# Changing a nanobody against an MTH1187 family thiamine-binding protein

Target, an MTH1187 family thiamine-binding protein: MITAEISLVHVGSRSGTSMSKEIAIAFDAISGIKDLRATLTPLGTQIQSNSMVDILNAINIAHEAVKSSGIKRIISIVHIDERLDKEQNLDQKVDSVINKLK

Starting nanobody, numbered sequentially rather than by an antibody scheme: QVQLVETGGGLVQAGGSLRLSCAASGRTFGIKTMAWFRQAPGTEREFVALIGRFGVIYYADSVKGRFVISRDNDKNMAYLQMNSLKSEDTAIYYCGANLGVGTVNGREPESYDYWGQGTQVTVSS

Co-folded model of the target and the binder:
């Protein structure tokens, strides 16, 4: 299982500083990808898949979806966690931390 | 808190067309994605098409090019125009809606919080 997070920031918007619509459009586009699961968080969209190609495609799809809204420049921050020694999904990452807070 | 009602099912000959409608009522403000799934006897619900609030659309490969999903957010309606119907399209068609909370995949029935009771589509050869 590969887990990742994409955070979208745009620069030089023609009107206003809000990205809520663009983030929603990107989340909708990512959450419909076959064999990939998505979670919307306050700072970005978290994704999980068994395929690195699907993770990279999700990043591309997020950018393409936002481009359709007329944005002239997009900055994205992406981190990817590919764990080779065991399977771990997004929920299991959170559970691992919660179990240490005892 | 959301109710979904499907209409427009019926009997149609192969090659024909039907248009399904799904009306949402109740607390519809939070609906993010609306979708159509179908279920033939003895099978699991199969993804057909989805449409997001801002118009993102996905289709199952088996219906791409023949079915068209659309949505009217002001009326809280989703539609499925089904063209070039085949006997394999015979099923109960269900409308689903989700709020986009938690970990989701819009192609999976488990990602949908609300369902209609379904409408039968029967395609005769």
């Amino acid at each position: 299982m590969i887990t990742a997070e994409i955070s979208l920031v745009h620069v030089g918007s023609r009107s206003g500083t809000s990205m809520s619509k663009e983030i929603a459009i990107a989340f909708d586009a990512i959450s419909g990808i076959k064999d990939l699961r998505a979670t919307l968080t306050p700072l970005g969209t978290q994704i999980q898949s068994n395929s690195m190609v699907d993770i990279l495609n999700a990043i591309n799809i997020a950018h393409e979806a936002v481009k359709s809204s007329g944005i002239k420049r997009i900055i994205s921050i992406v981190h990817i966690d590919e764990r080779l020694d065991k399977e771990q999904n997004l929920d299991q990452k959170v559970d691992s931390v919660i179990n240490k807070l005892k | 808190q959301v109710q979904l009602v499907e209409t427009g099912g019926g009997l149609v000959q192969a090659g024909g067309s039907l248009r399904l409608s799904c009306a949402a009522s109740g607390r519809t403000f939070g609906i993010k994605t609306m979708a159509w799934f179908r279920q033939a006897p003895g099978t699991e619900r199969e993804f057909v098409a989805l449409i997001g609030r801002f118009g993102v659309i996905y289709y199952a490969d088996s219906v791409k090019g023949r079915f068209v999903i659309s949505r009217d957010n002001d009326k809280n309606m989703a539609y499925l125009q089904m063209n070039s119907l085949k006997s394999e399209d015979t099923a109960i068609y269900y409308c689903g809606a989700n709020l986009g909370v938690g970990t989701v995949n819009g192609r999976e029935p488990e990602s949908y919080d609300y369902w209609g009771q379904g409408t039968q589509v029967t395609v005769s050869s």

Every structure and effect on binding here is a computed prediction, presumably a reasonable guess but not a measurement.

## 1. E to W at position 108

How does E to W at binder position 108 rank against the baseline, the best design so far? It is level with the starting nanobody in predicted binding, so the change is not kept. In CDR3, E108 forms a salt bridge with target R37, whereas W packs against that arginine. Binder V104 gains contact with target F27, while binder T103 loses a backbone hydrogen bond to R37. These exchanges may cancel out.

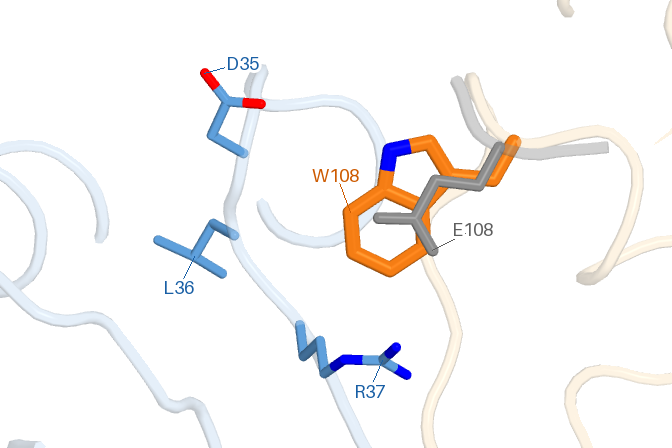
E (gray) to W (orange) at position 108, with target D35, L36 and R37 in blue. Here and below, any dashes link polar atoms that lie close in one sampled model; some don't hold up in repeat predictions, and the text doesn't count them.

## 2. Y to R at position 58

Does Y to R at position 58 enhance affinity over the baseline? No, predicted affinity is greatly diminished. This CDR2 tyrosine lies against target A29 and G32 and hydrogen bonds to the A29 backbone. Arginine cannot be placed reliably, but a flexible, charged chain plausibly covers these small residues less well than a flat ring.

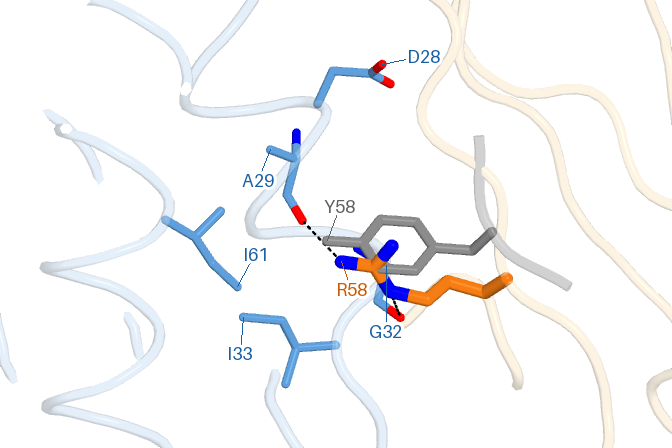
Y to R at position 58, with target A29, G32 and I33.

## 3. G to Y at position 102

Does G to Y at position 102 loosen the binder's hold? Yes, the predicted hold is reduced. The CDR3 glycine only grazes target A38, T39 and L40. Tyrosine adds packing and a backbone hydrogen bond with L40, and its neighbors gain packing too. However, hydrogen bonds from binder T103 to target R37 and binder N105 to target I33 disappear, as does binder Y58's packing on target A29. The losses seem to outweigh the gains.

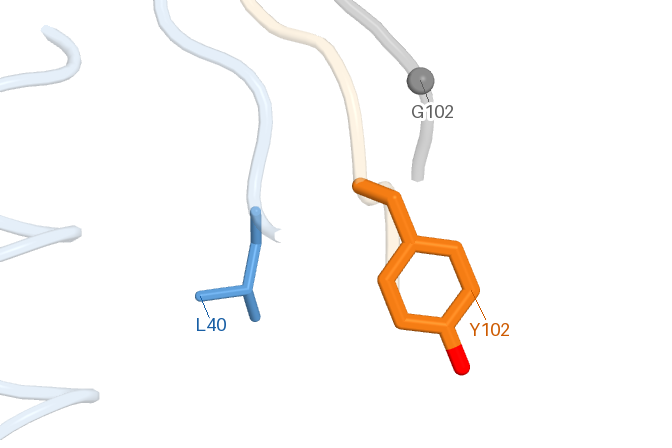
G to Y at position 102, with target L40.

## 4. G to V at position 52

Which way does affinity move with G to V at position 52? It moves sharply downward in the prediction. This CDR2 glycine just reaches target D28, and the variant has no dependable bound arrangement. A branched side chain may crowd the loop where it approaches the target helix.

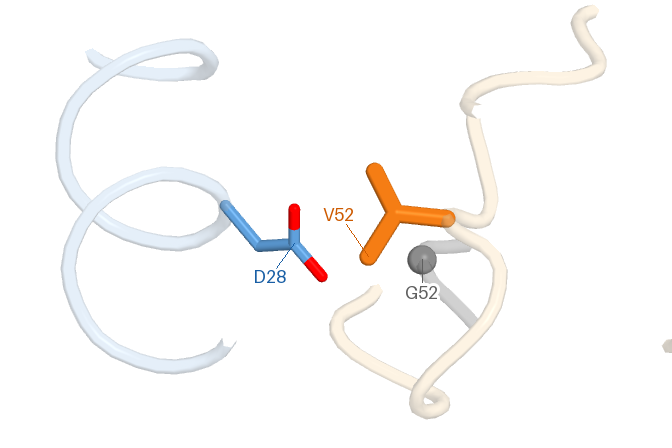
G to V at position 52, with target D28.

## 5. Y to P at position 58

Is Y to P at position 58 likely to gain or lose affinity? It is predicted to lose a great deal. Proline's placement is uncertain, but it lacks tyrosine's hydroxyl for bonding to target A29 and its aromatic face for covering target G32. It may also distort the binder's backbone.

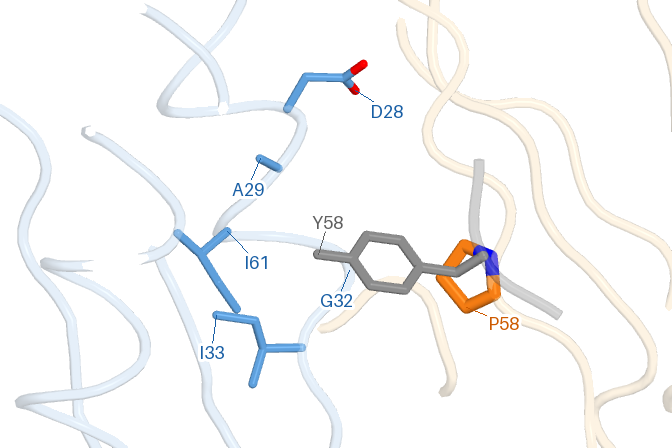
Y to P at position 58, with target A29, G32 and I33.

## 6. R to H at position 53

Where does R to H at position 53 rank against the baseline? Predicted binding is about level, and the starting design stays. In CDR2, R53 hardly meets target D28, while H53 makes a backbone hydrogen bond to it. Binder V104 also gains packing on target F27. These additions bring no clear benefit, and the contacts do not show why.

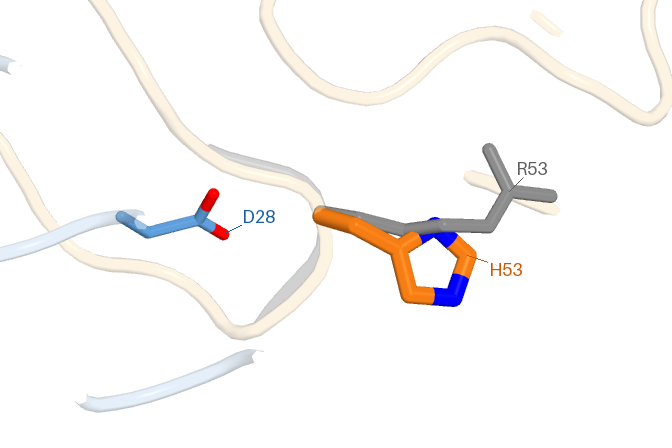
R to H at position 53, with target D28.

## 7. K to W at position 32

Does K to W at position 32 enhance affinity? Yes, predicted affinity is enhanced, and this variant becomes the baseline. In CDR1, K32 rests on target F27 and forms a salt bridge with target D28. Tryptophan trades the salt bridge for a hydrogen bond and spreads across target A24, F27 and L40. Its ring probably suits this nonpolar patch while still offering D28 a donor. Binder R53 also gains a backbone hydrogen bond to D28, and binder V104 now meets F27.

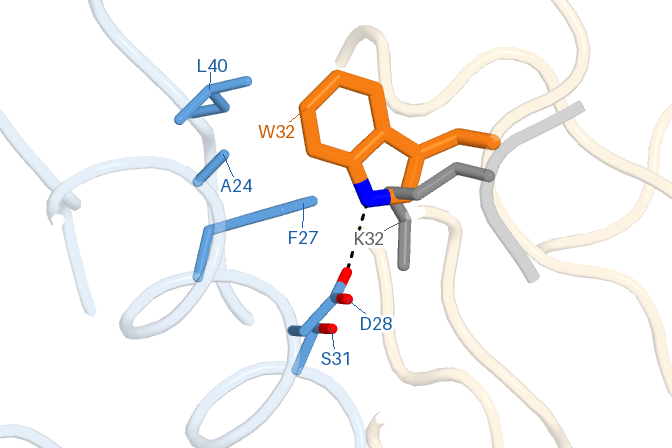
K to W at position 32, with target A24, F27, D28 and L40.

## 8. V to P at position 104

Does V to P at position 104 weaken the hold on the target? Yes, the modelled hold is far weaker. In CDR3, V104 touches target F27 and pairs backbone to backbone with target A38, a strand residue. No reliable arrangement emerges for proline, whose rigid ring and missing backbone NH could prevent that pairing.

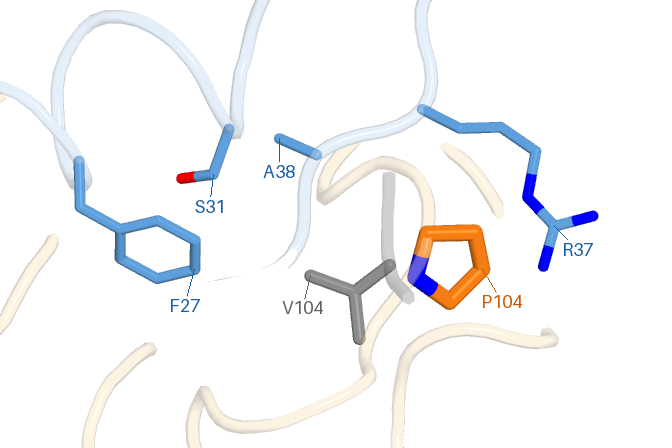
V to P at position 104, with target F27 and A38.

## 9. G to Q at position 106

In which direction does G to Q at position 106 move affinity? Computed affinity goes downward. Glutamine keeps this CDR3 glycine's backbone hydrogen bond with target S31 and adds packing on target S31 and G32. Meanwhile, binder W32 loses its contacts with target A24, F27 and D28. Making room for glutamine may shift CDR1 away from a more valuable patch.

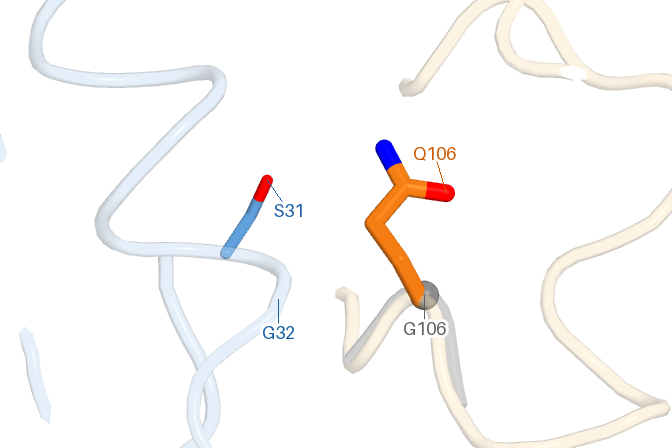
G to Q at position 106, with target S31 and G32.

## 10. G to P at position 102

Should G to P at position 102 gain or lose affinity? A large loss is expected. Glycine skims target A38, T39 and L40, whereas proline cannot be positioned with confidence. Together with the tyrosine result, this suggests that the loop needs glycine's small size or backbone freedom.

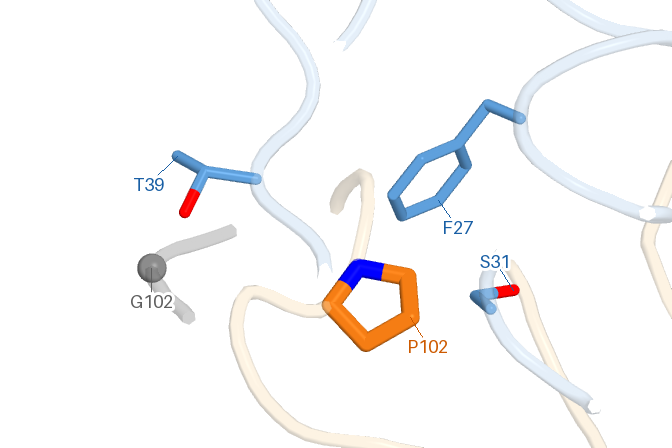
G to P at position 102, overlaid on the earlier design's pose, with target F27, S31 and T39.

## 11. V to L at position 104

How does V to L at position 104 rank against the baseline? It falls far below in predicted binding. Like valine, leucine contacts target F27 and keeps the backbone hydrogen bond with target A38, so the contacts do not explain the drop. Valine's compact, branched shape may better support the loop.

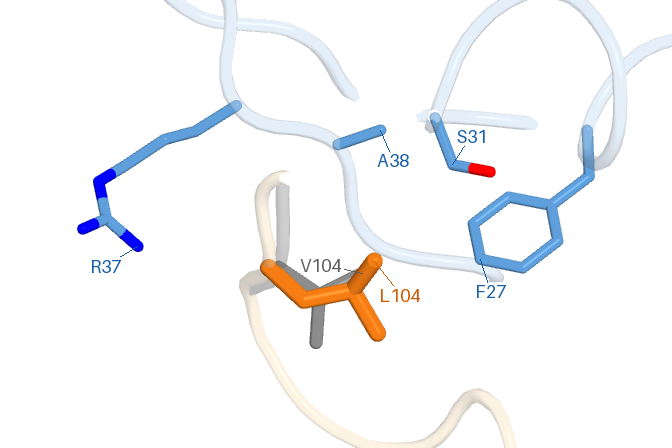
V to L at position 104, with target F27 and A38.

## 12. G to F at position 102

Is affinity enhanced by G to F at position 102? No, it is predicted to be much diminished. Glycine's light contact with target A38, T39 and L40 gives way to an uncertain placement. As with tyrosine and proline, the loop may lack the room or conformation to accept the side chain.

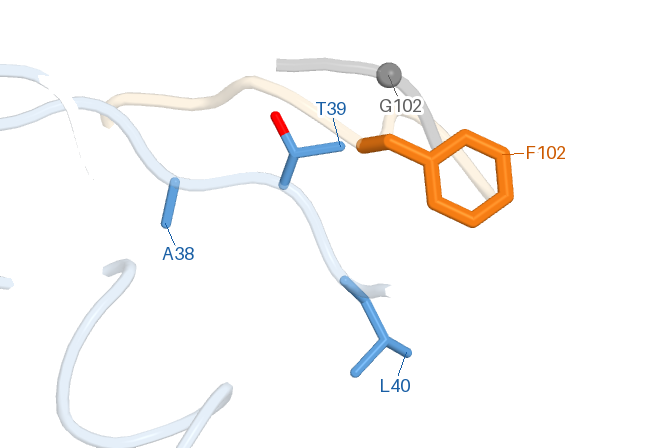
G to F at position 102, overlaid on the earlier design's pose, with target A38, T39 and L40.

## 13. G to L at position 100

Does G to L at position 100 reduce the binder's grip? Yes, the predicted grip is reduced. This CDR3 glycine only brushes target F27 and L40. Leucine settles against F27, but binder V104 loses its contact there and binder W32 loses L40. The new side chain appears to compete for an already occupied patch.

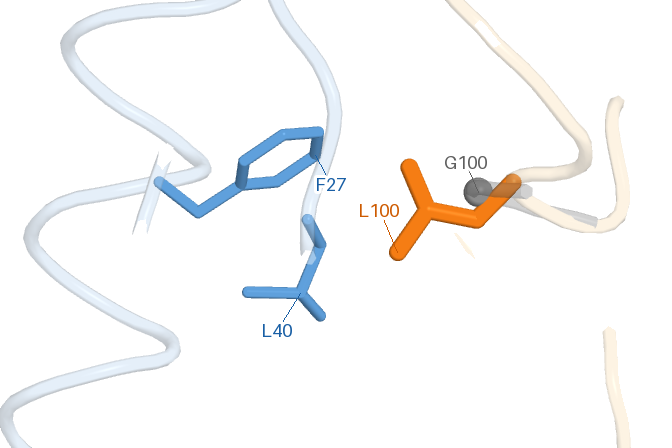
G to L at position 100, with target F27 and L40.

## 14. N to I at position 105

Which way does N to I at position 105 send affinity? The prediction points steeply downward. In CDR3, N105 hydrogen bonds to the backbone of target I33 and L36 and rests against target L36 and R37. Isoleucine's position is unresolved, but its side chain cannot form hydrogen bonds, probably leaving this target loop without a polar partner.

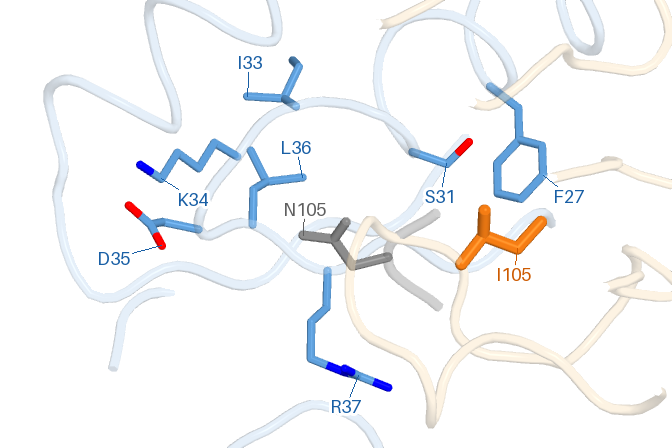
N to I at position 105, overlaid on the earlier design's pose, with target I33, L36 and R37.

## 15. V to H at position 56

Is V to H at position 56 likely to gain or lose affinity? It is predicted to gain, and H56 joins W32 in the new baseline. In CDR2, valine packs against target D28 and A29. Histidine preserves both contacts and adds a backbone hydrogen bond to D28. It may help by seating the loop more favorably around that aspartate.

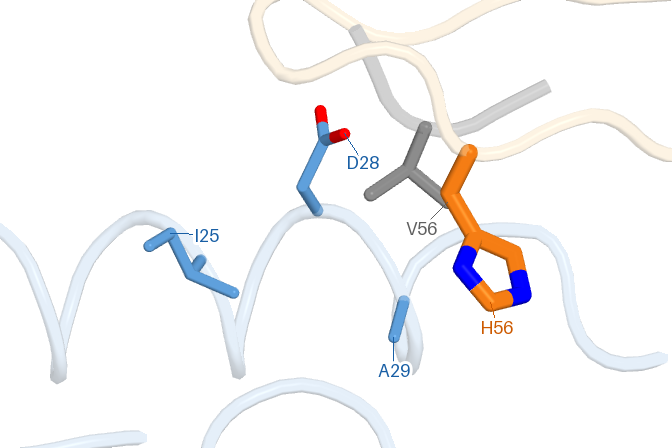
V to H at position 56, with target I25, D28 and A29.

## 16. V to I at position 101

Where does V to I at position 101 rank against the baseline? It ranks below in predicted binding. Neither residue keeps a consistent contact with the target, so any cause is probably indirect, such as an altered CDR3 shape.

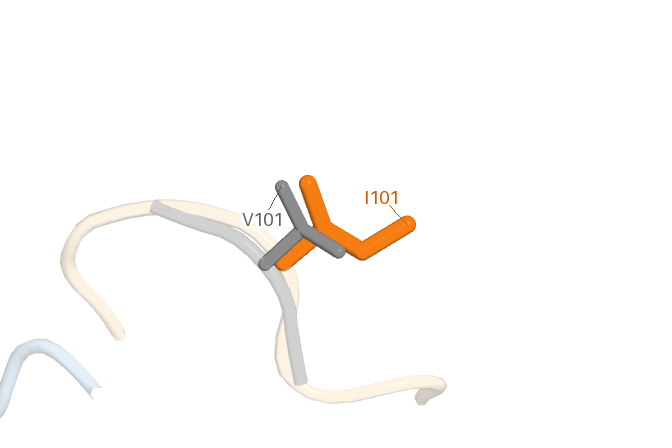
V to I at position 101, with no target residue close enough to draw.

## 17. Y to S at position 58

Does Y to S at position 58 give enhanced affinity? No, modelled affinity is diminished. In this baseline, binder Y58 hydrogen bonds to the target A29 backbone and covers target G32 and I33. Serine scarcely reaches G32. A hydroxyl alone seems insufficient without the ring's length and surface, consistent with the arginine and proline results.

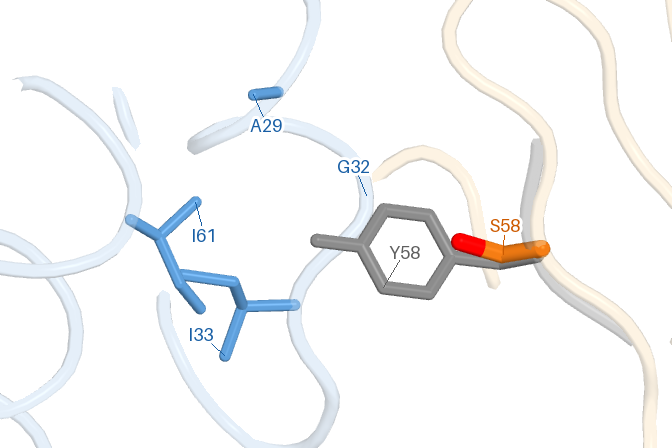
Y to S at position 58, with target A29, G32 and I33.

## 18. N to L at position 98

Does N to L at position 98 loosen the hold? No, the predicted hold is essentially unaffected, and the baseline keeps asparagine. Neither residue at this CDR3 position steadily touches the target, which may explain the tolerance, although position 101 shows that this is no guarantee.

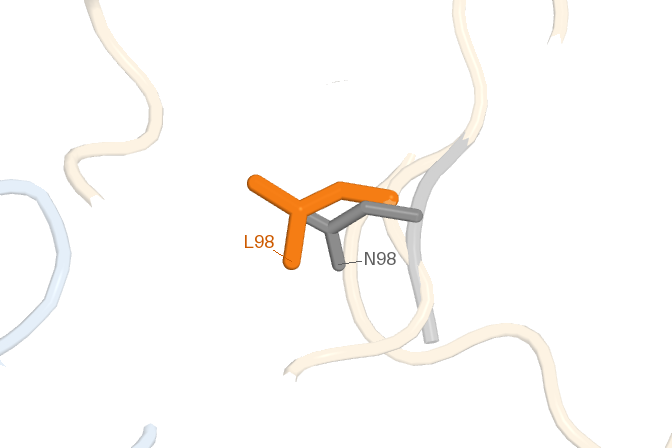
N to L at position 98, with no target residue close enough to draw.

## 19. L to W at position 50

In which direction does affinity move with L to W at position 50? Predicted affinity moves far downward. This CDR2 leucine lightly touches target G32, while tryptophan presses on target S31 and G32. Elsewhere, binder W32 loses target L40, binder F54 loses target K21, and binder G55 loses its backbone hydrogen bond to target D28. The added bulk may lever the binder out of position.

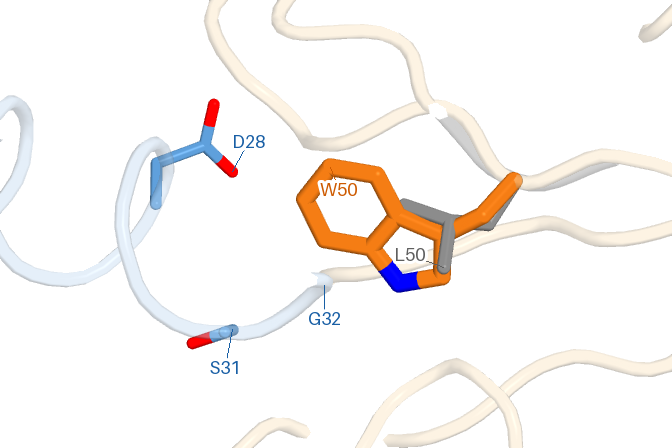
L to W at position 50, with target D28, S31 and G32.

## What this target wants from a binder

The best design carries K to W at position 32 and V to H at position 56. Its predicted binding is far better than the start's, with moderate confidence in the modelled interface.

Final design: QVQLVETGGGLVQAGGSLRLSCAASGRTFGIWTMAWFRQAPGTEREFVALIGRFGHIYYADSVKGRFVISRDNDKNMAYLQMNSLKSEDTAIYYCGANLGVGTVNGREPESYDYWGQGTQVTVSS

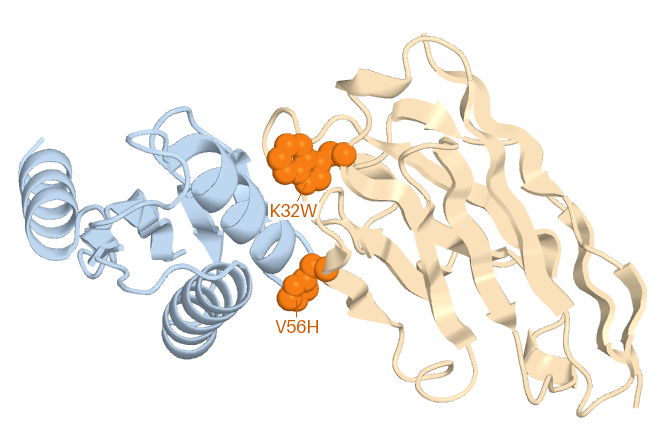
The final complex, with the target pale blue, the binder pale orange, and binder W32 and H56 as orange spheres.

The predictions favor tryptophan at binder position 32, covering target A24, F27 and L40 while hydrogen bonding to target D28. Binder residues 53 to 56 surround that aspartate with backbone hydrogen bonds, with histidine preferred over valine at 56. Binder F54 lays an aromatic ring along the target helix, and binder Y58 combines packing with a hydrogen bond to the target backbone.

In CDR3, they favor valine at 101, compact V104 pairing with target A38, and polar N105 bonding to the backbone of target L36. Binder T103 and R107 add hydrogen bonds, while the E108 salt bridge appears replaceable.

They discourage replacing the binder's glycines at 52, 100, 102 and 106, introducing proline at 58 or 104, and adding bulk at 50. Extra local packing tends to lower predicted affinity when it costs the contacts made by binder W32.